# Substitutions in a nanobody against TnpV

The target is the TnpV protein from Bacillota, or possibly one domain of it: MSKIDVSYTEIDGVNIPNIQISNNSEDDRPLGKYGRMAMEYLKEQNPQRYMILKMDGTLMATMHWVQEKAVEKIEHITQQMLKSDPMPNTEDIMEKTRHMNSLRSAAEEIVLNELIYKVR

The starting binder is a nanobody (VHH): QVQLVESGGGLVQPGGSLRLSCVASGFTGSTFEDYDMGWFRQAPGKEREGLSLIMAGPSSWTSYSDSVKGRFTISRDNAKNTVYLQMNSLKPEDTAVYYCVAAKDISDPDDRYWGQGTQVTVSS

Predicted starting complex, target first:
Amino acid sequence: MSKIDVSYTEIDGVNIPNIQISNNSEDDRPLGKYGRMAMEYLKEQNPQRYMILKMDGTLMATMHWVQEKAVEKIEHITQQMLKSDPMPNTEDIMEKTRHMNSLRSAAEEIVLNELIYKVR
Amino acid sequence: QVQLVESGGGLVQPGGSLRLSCVASGFTGSTFEDYDMGWFRQAPGKEREGLSLIMAGPSSWTSYSDSVKGRFTISRDNAKNTVYLQMNSLKPEDTAVYYCVAAKDISDPDDRYWGQGTQVTVSS
Repeated sequence: MSKIDVSYTEIDGVNIPNIQISNNSEDDRPLGKYGRMAMEYLKEQNPQRYMILKMDGTLMATMHWVQEKAVEKIEHITQQMLKSDPMPNTEDIMEKTRHMNSLRSAAEEIVLNELIYKVR
Repeated sequence: QVQLVESGGGLVQPGGSLRLSCVASGFTGSTFEDYDMGWFRQAPGKEREGLSLIMAGPSSWTSYSDSVKGRFTISRDNAKNTVYLQMNSLKPEDTAVYYCVAAKDISDPDDRYWGQGTQVTVSS
């Protein structure tokens, strides 16, 4: 039974990590906005950890994970904000879009401060 | 420079369907998924009107004008830099030039990039 966080698979009494050695297919895809921000923040604020992740080949996978986590959290916060600040009652699609852009920006600010701009 | 190229227009009978595509290119320093996308149309002698929008970012929130809601569906494929407009139950009133639009904030009329337009004609 493998364990998670690096997960493991037991074979013949030996735990073998289930870390897929990157063949670069997932790690070659463009890093999203939040992953790029997290990487630059890490590089500036903790260059030793940046180099460790770079040298052990897990930097890009870690930054993609941060990207995906940020996206999930922004979506969640935006939906919670929409409950307390509902869509305006209008037929004007630009006003509706302006409202959603405002909520997205507020959710993004929260996620940047809570997830991206942290000492790692 | 951002460039938008529409396709899929044509002549169709009332009650028919068309699918418009808009392929985007020319991004510098940002990617297609950072852009709000939308469709506008302009019928002869009328003002250009917004039909449907799909926001950038994780929510992919969409909006429709009342004139097309329930008949038209906007979608995007960020891997192909493409936005689509599926148009069903077409009416003669839908006859217009259809334009793709891209913007960082599509609600700002000064921040929009426009395609060349594709003609849709709904006629017996």

All structures and binding effects described here are inferred by computation, not observed in experiments. Residues are numbered sequentially along each chain, without an antibody numbering scheme.

The site is mostly helical. Target Ile93, Met94, Thr97 and Met100 offer a largely nonpolar surface, covered by the binder's framework Phe40 and CDR2 residues Leu53, Met55 and Trp61. Beside it, target Arg104 forms a salt bridge with binder Asp36, and target Asn101 forms a hydrogen bond with binder Asp105.

Each variant is built on, and compared with, the best design so far, called the template.

## Isoleucine 106 to tyrosine

Changing isoleucine 106 to tyrosine in CDR3 is predicted to weaken binding. The isoleucine only grazes target Met94 and Thr97, and the variant cannot be placed reliably on the target. A bulky aromatic ring may not fit here, though there are no trustworthy new contacts to confirm this. Ile106 stays.

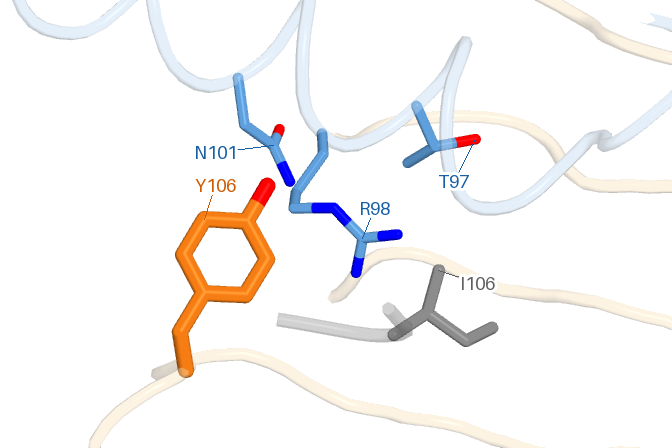
Isoleucine 106 to tyrosine, overlaid on the template's pose near target Thr97, Arg98 and Asn101, with the old side chain gray, the new one orange and target residues blue. Only one of the repeated predictions is pictured each time, with dashes for its possible hydrogen bonds; the description keeps to bonds found in a majority of the models.

## Leucine 53 to glutamate and serine 107 to glutamate

The variant combining leucine 53 to glutamate with serine 107 to glutamate ranks lower. In the template, Leu53 rests against target Ile93, Met94 and Thr97, while Ser107 lies against target Arg98. The variant has no dependable pose. Burying a charge on a nonpolar patch is usually costly, which makes position 53 a plausible cause, but the two effects cannot be separated. Neither substitution is kept.

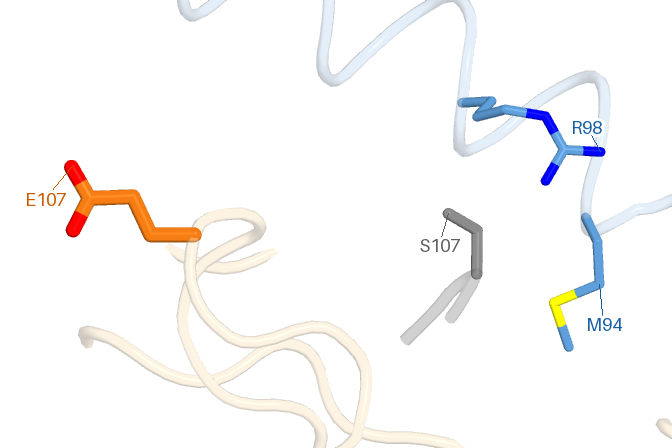
Serine 107 to glutamate, overlaid on the template's pose beside target Met94 and Arg98.

## Glycine 57 to glutamate and tryptophan 61 to isoleucine

Computed binding goes down when glycine 57 to glutamate is paired with tryptophan 61 to isoleucine, both in CDR2. Binder Gly57 hardly reaches target Arg104, whereas Trp61 spreads across target Met87, Lys96, Thr97 and Met100. Isoleucine probably cannot cover as much surface as the indole ring. However, the variant's placement is uncertain, and the glutamate may also contribute. The template is unchanged.

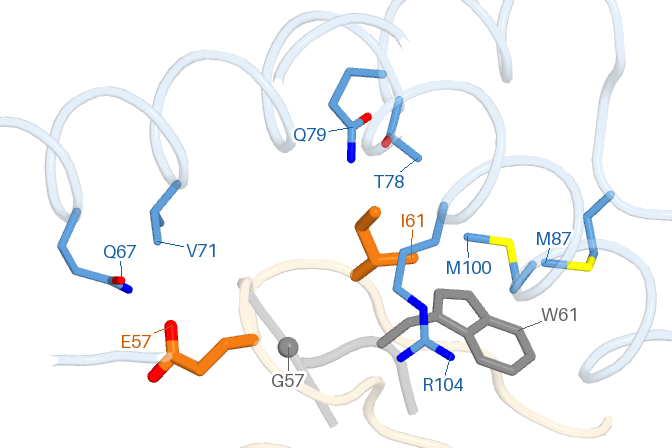
Tryptophan 61 to isoleucine and glycine 57 to glutamate, with target residues including Val71, Met87, Met100 and Arg104.

## Alanine 56 to glycine and arginine 112 to lysine

Together, alanine 56 to glycine and arginine 112 to lysine are predicted to be damaging. Binder Ala56 makes a backbone hydrogen bond to target Arg104, and Arg112 in CDR3 just brushes target Met94. Glycine retains the backbone atoms needed for that bond, but its flexibility could loosen the loop that positions them. With two substitutions and no reliable model of the complex, this remains a guess. Both are dropped.

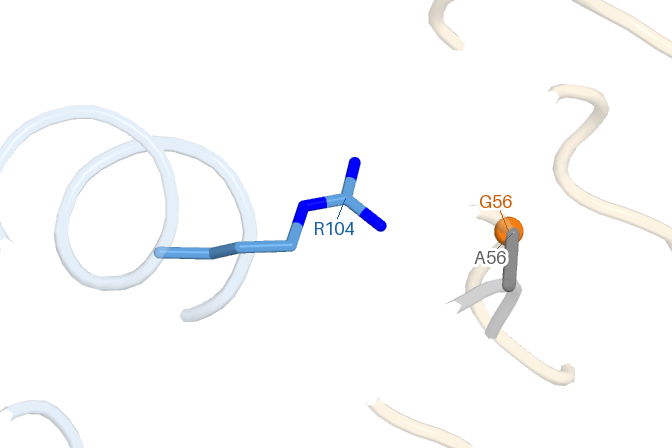
Alanine 56 to glycine beside target Arg104.

## Glycine 57 to tyrosine

Changing glycine 57 to tyrosine is predicted to strengthen binding. Where glycine offers only marginal contact with target Arg104, tyrosine forms a hydrogen bond with target Gln67 and packs against Val71. Elsewhere, binder Asp36 gains a hydrogen bond to target Asn101.

Tyrosine seems suited to this mixed surface because it combines a ring for nonpolar packing with a hydroxyl for polar partners. This variant becomes the template.

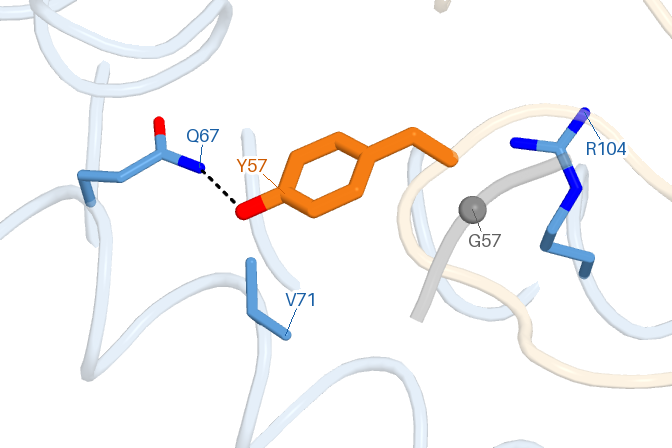
Glycine 57 to tyrosine with target Gln67, Val71 and Arg104.

## Aspartate 36 to tyrosine and serine 107 to aspartate

With aspartate 36 to tyrosine and serine 107 to aspartate, the design ranks lower. The template's Asp36, in CDR1, hydrogen-bonds to target Asn101, and its Ser107 contacts target Arg98. No convincing arrangement emerges for the variant. A large neutral ring may be a poor replacement for a small acid near target Arg104, but either substitution could be responsible, and neither is carried forward.

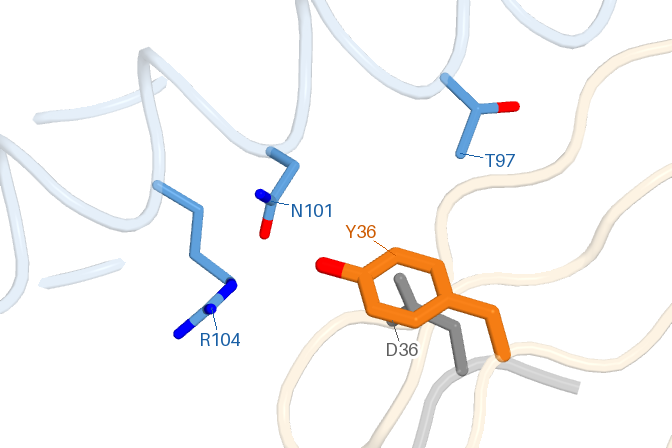
Aspartate 36 to tyrosine near target Thr97, Asn101 and Arg104.

## Serine 107 to aspartate

On its own, serine 107 to aspartate is predicted to weaken binding. Serine sits against target Arg98, so an acid might seem a natural partner, yet the variant cannot be positioned with confidence. Every variant with an acid here ranks lower, perhaps because the carboxylate would shed water without reaching a good salt-bridge geometry. This substitution could also account for the preceding result, leaving the effect of tyrosine at position 36 unresolved. Ser107 stays.

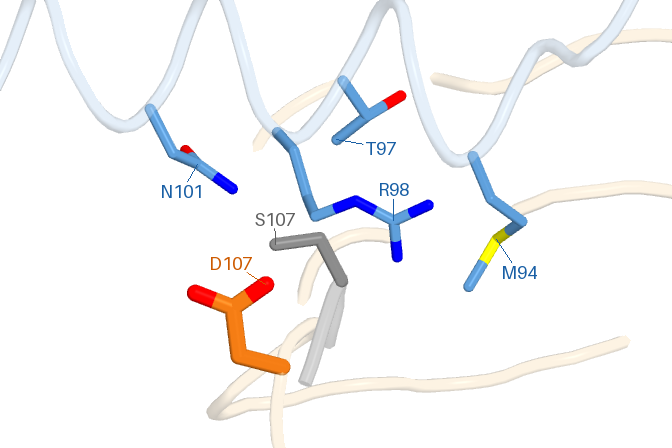
Serine 107 to aspartate among target Met94, Thr97, Arg98 and Asn101.

## Proline 58 to leucine

Computed binding goes up sharply with proline 58 to leucine in CDR2. In the template, proline contacts target Tyr34, Val71 and Ile74, while leucine instead meets target Glu75, Thr78 and Arg104.

The effects extend to CDR1, where binder Glu33 gains a hydrogen bond to target Gln67, and binder Asp34 packs against target Lys33 and bonds to its backbone. In exchange, the binder loses the bond from Asp36 to target Asn101, along with the packing of Met55 on target Arg104 and of Trp61 on target Thr97. Removing proline's backbone constraint while adding a longer nonpolar side chain may let the whole interface settle differently. Leu58 joins the template.

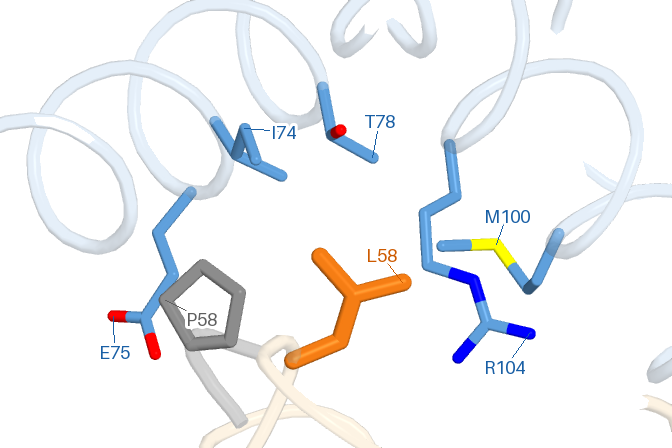
Proline 58 to leucine, with the previous binder overlaid on the new pose, near target Ile74, Glu75, Thr78 and Arg104.

## Methionine 55 to leucine and lysine 104 to glutamate

The combination of methionine 55 to leucine and lysine 104 to glutamate is predicted to be advantageous. Binder Met55 contacts target Met100 and Asn101, whereas Leu55 lies against target Thr97 and Met100. In CDR3, binder Lys104 scarcely meets target Arg104, but Glu104 makes a backbone hydrogen bond to it. Binder Asp36 regains its bond to target Asn101 as Ser107 loses one to the same residue, and Trp61 again covers target Thr97.

Leucine may fit the helix more snugly, and replacing lysine may relieve repulsion near the arginine. Neither can be credited alone, and both enter the template.

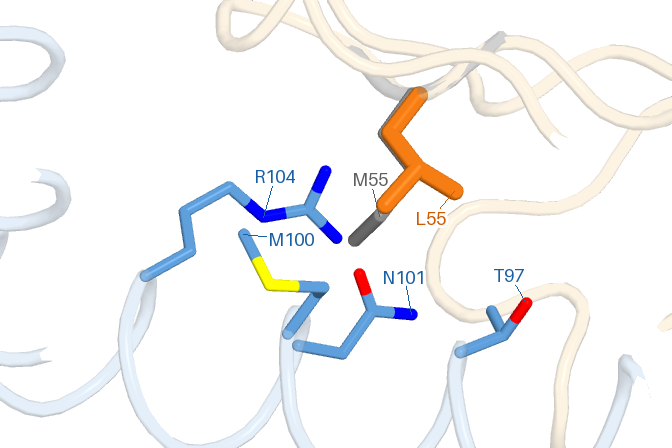
Methionine 55 to leucine with target Thr97, Met100, Asn101 and Arg104.

## Threonine 31 to serine

Changing threonine 31 to serine in CDR1 leaves computed binding about the same. Both residues only skim target Pro30, Leu31, Gly32 and Arg36, although binder Glu33 gains packing against target Gly32. The threonine's methyl group appears to contribute little. The template keeps Thr31.

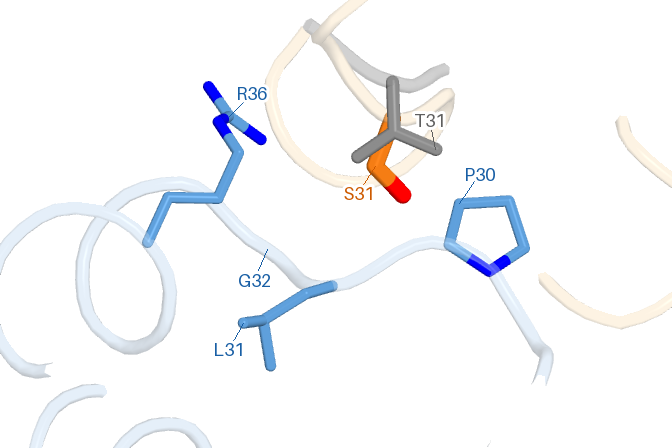
Threonine 31 to serine beside target Pro30, Leu31, Gly32 and Arg36.

## Threonine 31 to valine

The substitution of threonine 31 to valine is predicted to be tolerated, with no clear gain. Valine turns a glancing contact into packing against target Pro30 and Leu31. Meanwhile, binder Glu33 loses its bond to target Gln67, Trp61 loses contact with target Lys96, and Tyr57 loses the bond it makes in this template to the backbone of target Lys33. The gains and losses may cancel, and Thr31 stays.

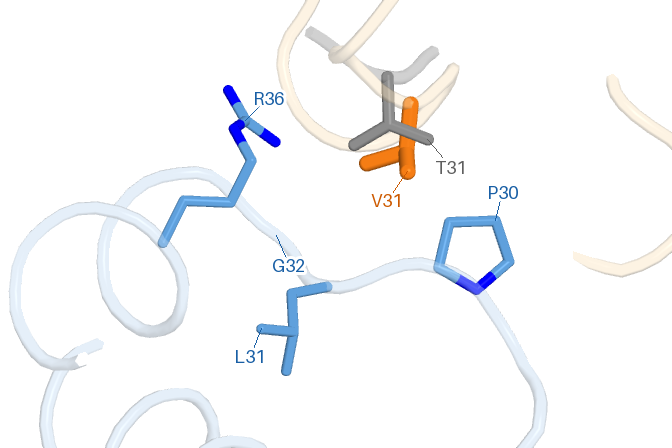
Threonine 31 to valine beside target Pro30, Leu31, Gly32 and Arg36.

## Arginine 112 to serine

The variant carrying arginine 112 to serine ranks about level with the template. Arginine makes only slight contact with target Met94, and serine has no consistent partner. Binder Phe40 and Leu53 lose their packing against target Met94, as does Leu55 against target Thr97. The contacts do not explain why these losses cost so little. The substitution is not adopted.

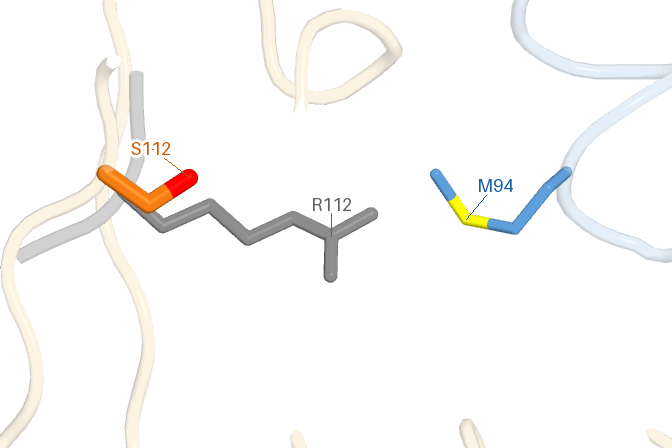
Arginine 112 to serine near target Met94.

## Tyrosine 57 to lysine

Computed binding goes down with tyrosine 57 to lysine. Lysine preserves the packing against target Tyr34 and Val71, but not the hydrogen bond to the backbone of target Lys33. Binder Asp34 also loses its bond to that backbone, and Trp61 loses contact with target Thr97. A flexible, positively charged chain apparently replaces only part of what the rigid ring and its hydroxyl provide. Tyr57 is retained.

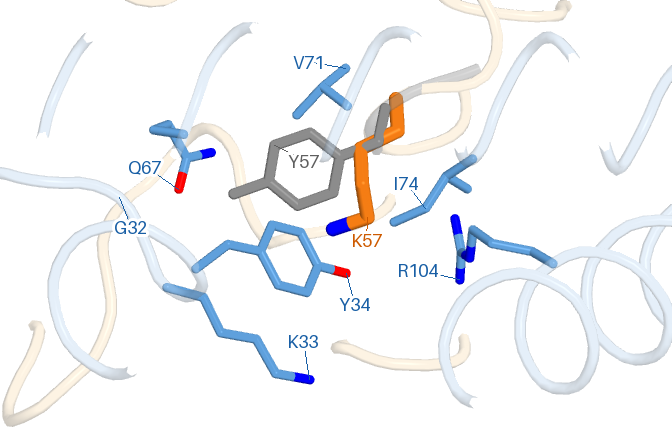
Tyrosine 57 to lysine with target residues including Lys33, Tyr34, Gln67 and Val71.

## Aspartate 34 to tyrosine and serine 59 to histidine

Pairing aspartate 34 to tyrosine with serine 59 to histidine is predicted to weaken binding greatly. Binder Asp34 forms a salt bridge with target Arg36, bonds to the backbone of target Lys33 and packs against that lysine. Tyrosine keeps only the packing. Binder His59 gains a backbone hydrogen bond to target Glu75, which serine hardly reaches, but Tyr57 loses its bond to target Lys33 and Trp61 its contact with target Thr97.

Losing the aspartate's polar interactions is the likeliest explanation, although the histidine is not tested separately. Both substitutions are discarded.

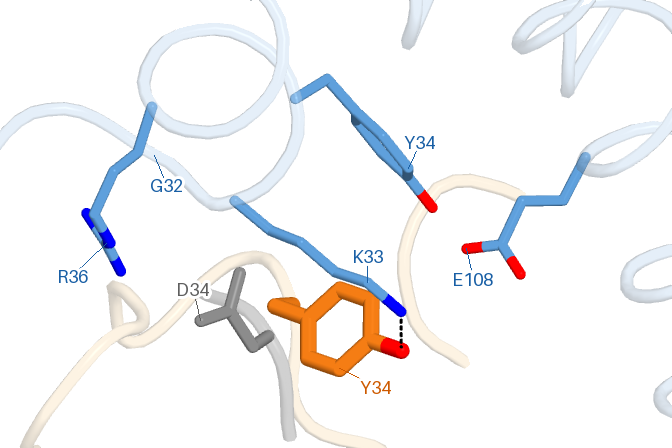
Aspartate 34 to tyrosine with target residues including Gly32, Lys33, Tyr34 and Arg36.

## Glycine 29 to aspartate and leucine 55 to alanine

The variant with glycine 29 to aspartate and leucine 55 to alanine ranks lower. Binder position 29 keeps its backbone hydrogen bond to target Arg36 with either residue. Ala55, however, gives up leucine's packing against target Thr97 and Met100 and merely brushes target Arg104, while binder Glu104 loses its bond to that arginine. This suggests that alanine is too short to fill the space, without excluding a cost from the aspartate. The template stands.

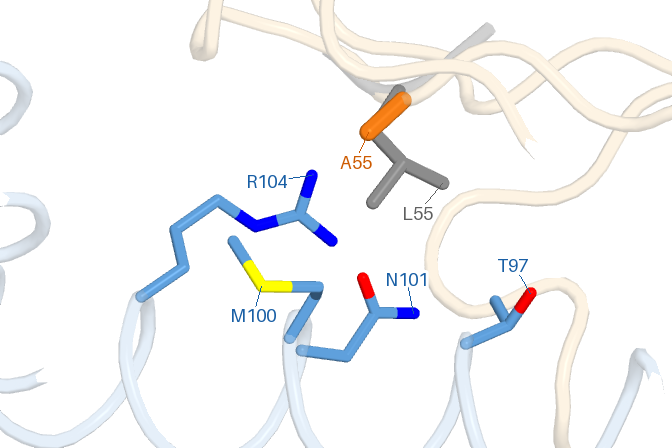
Leucine 55 to alanine with target Thr97, Met100, Asn101 and Arg104.

## The resulting design

The best design overall carries methionine 55 to leucine, glycine 57 to tyrosine, proline 58 to leucine and lysine 104 to glutamate. It ranks far higher than the start, and its interface is predicted with confidence.

Its sequence is: QVQLVESGGGLVQPGGSLRLSCVASGFTGSTFEDYDMGWFRQAPGKEREGLSLILAYLSSWTSYSDSVKGRFTISRDNAKNTVYLQMNSLKPEDTAVYYCVAAEDISDPDDRYWGQGTQVTVSS

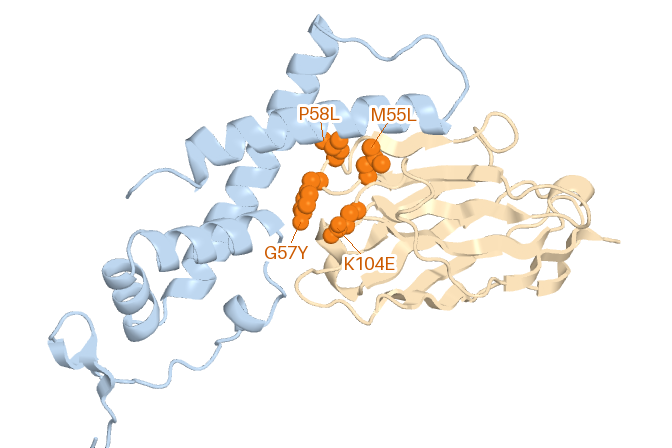
The whole final complex, with the target pale blue, the binder pale orange and the side chains that differ from the start shown as orange spheres.

## What TnpV wants from a binder

The predictions favor substantial nonpolar side chains in CDR2. Binder Leu53, Leu55 and Trp61, helped by framework Phe40, cover the target surface formed by Ile93, Met94, Thr97 and Met100. Leucine at binder position 58, against target Thr78 and Arg104, brings the largest computed gain. At position 57, tyrosine is favored over glycine or lysine, apparently because it supplies both packing and a hydrogen bond.

Around this core, the models favor specifically placed polar groups. Binder Asp34 pairs with target Arg36, Asp36 with target Arg104 and Asn101, and Asp105 with target Asn101. Binder Ala56 and Glu104 add backbone hydrogen bonds to target Arg104. Binder positions 31 and 112 tolerate the substitutions tried without a predicted benefit.

The predictions argue against tyrosine at binder position 106 and against an acid at 107, despite the neighboring target arginine. Evidence from paired substitutions, which is less certain, also discourages putting a charge at 53, shrinking 55, 56 or 61, and replacing the aspartates at 34 or 36 with tyrosine.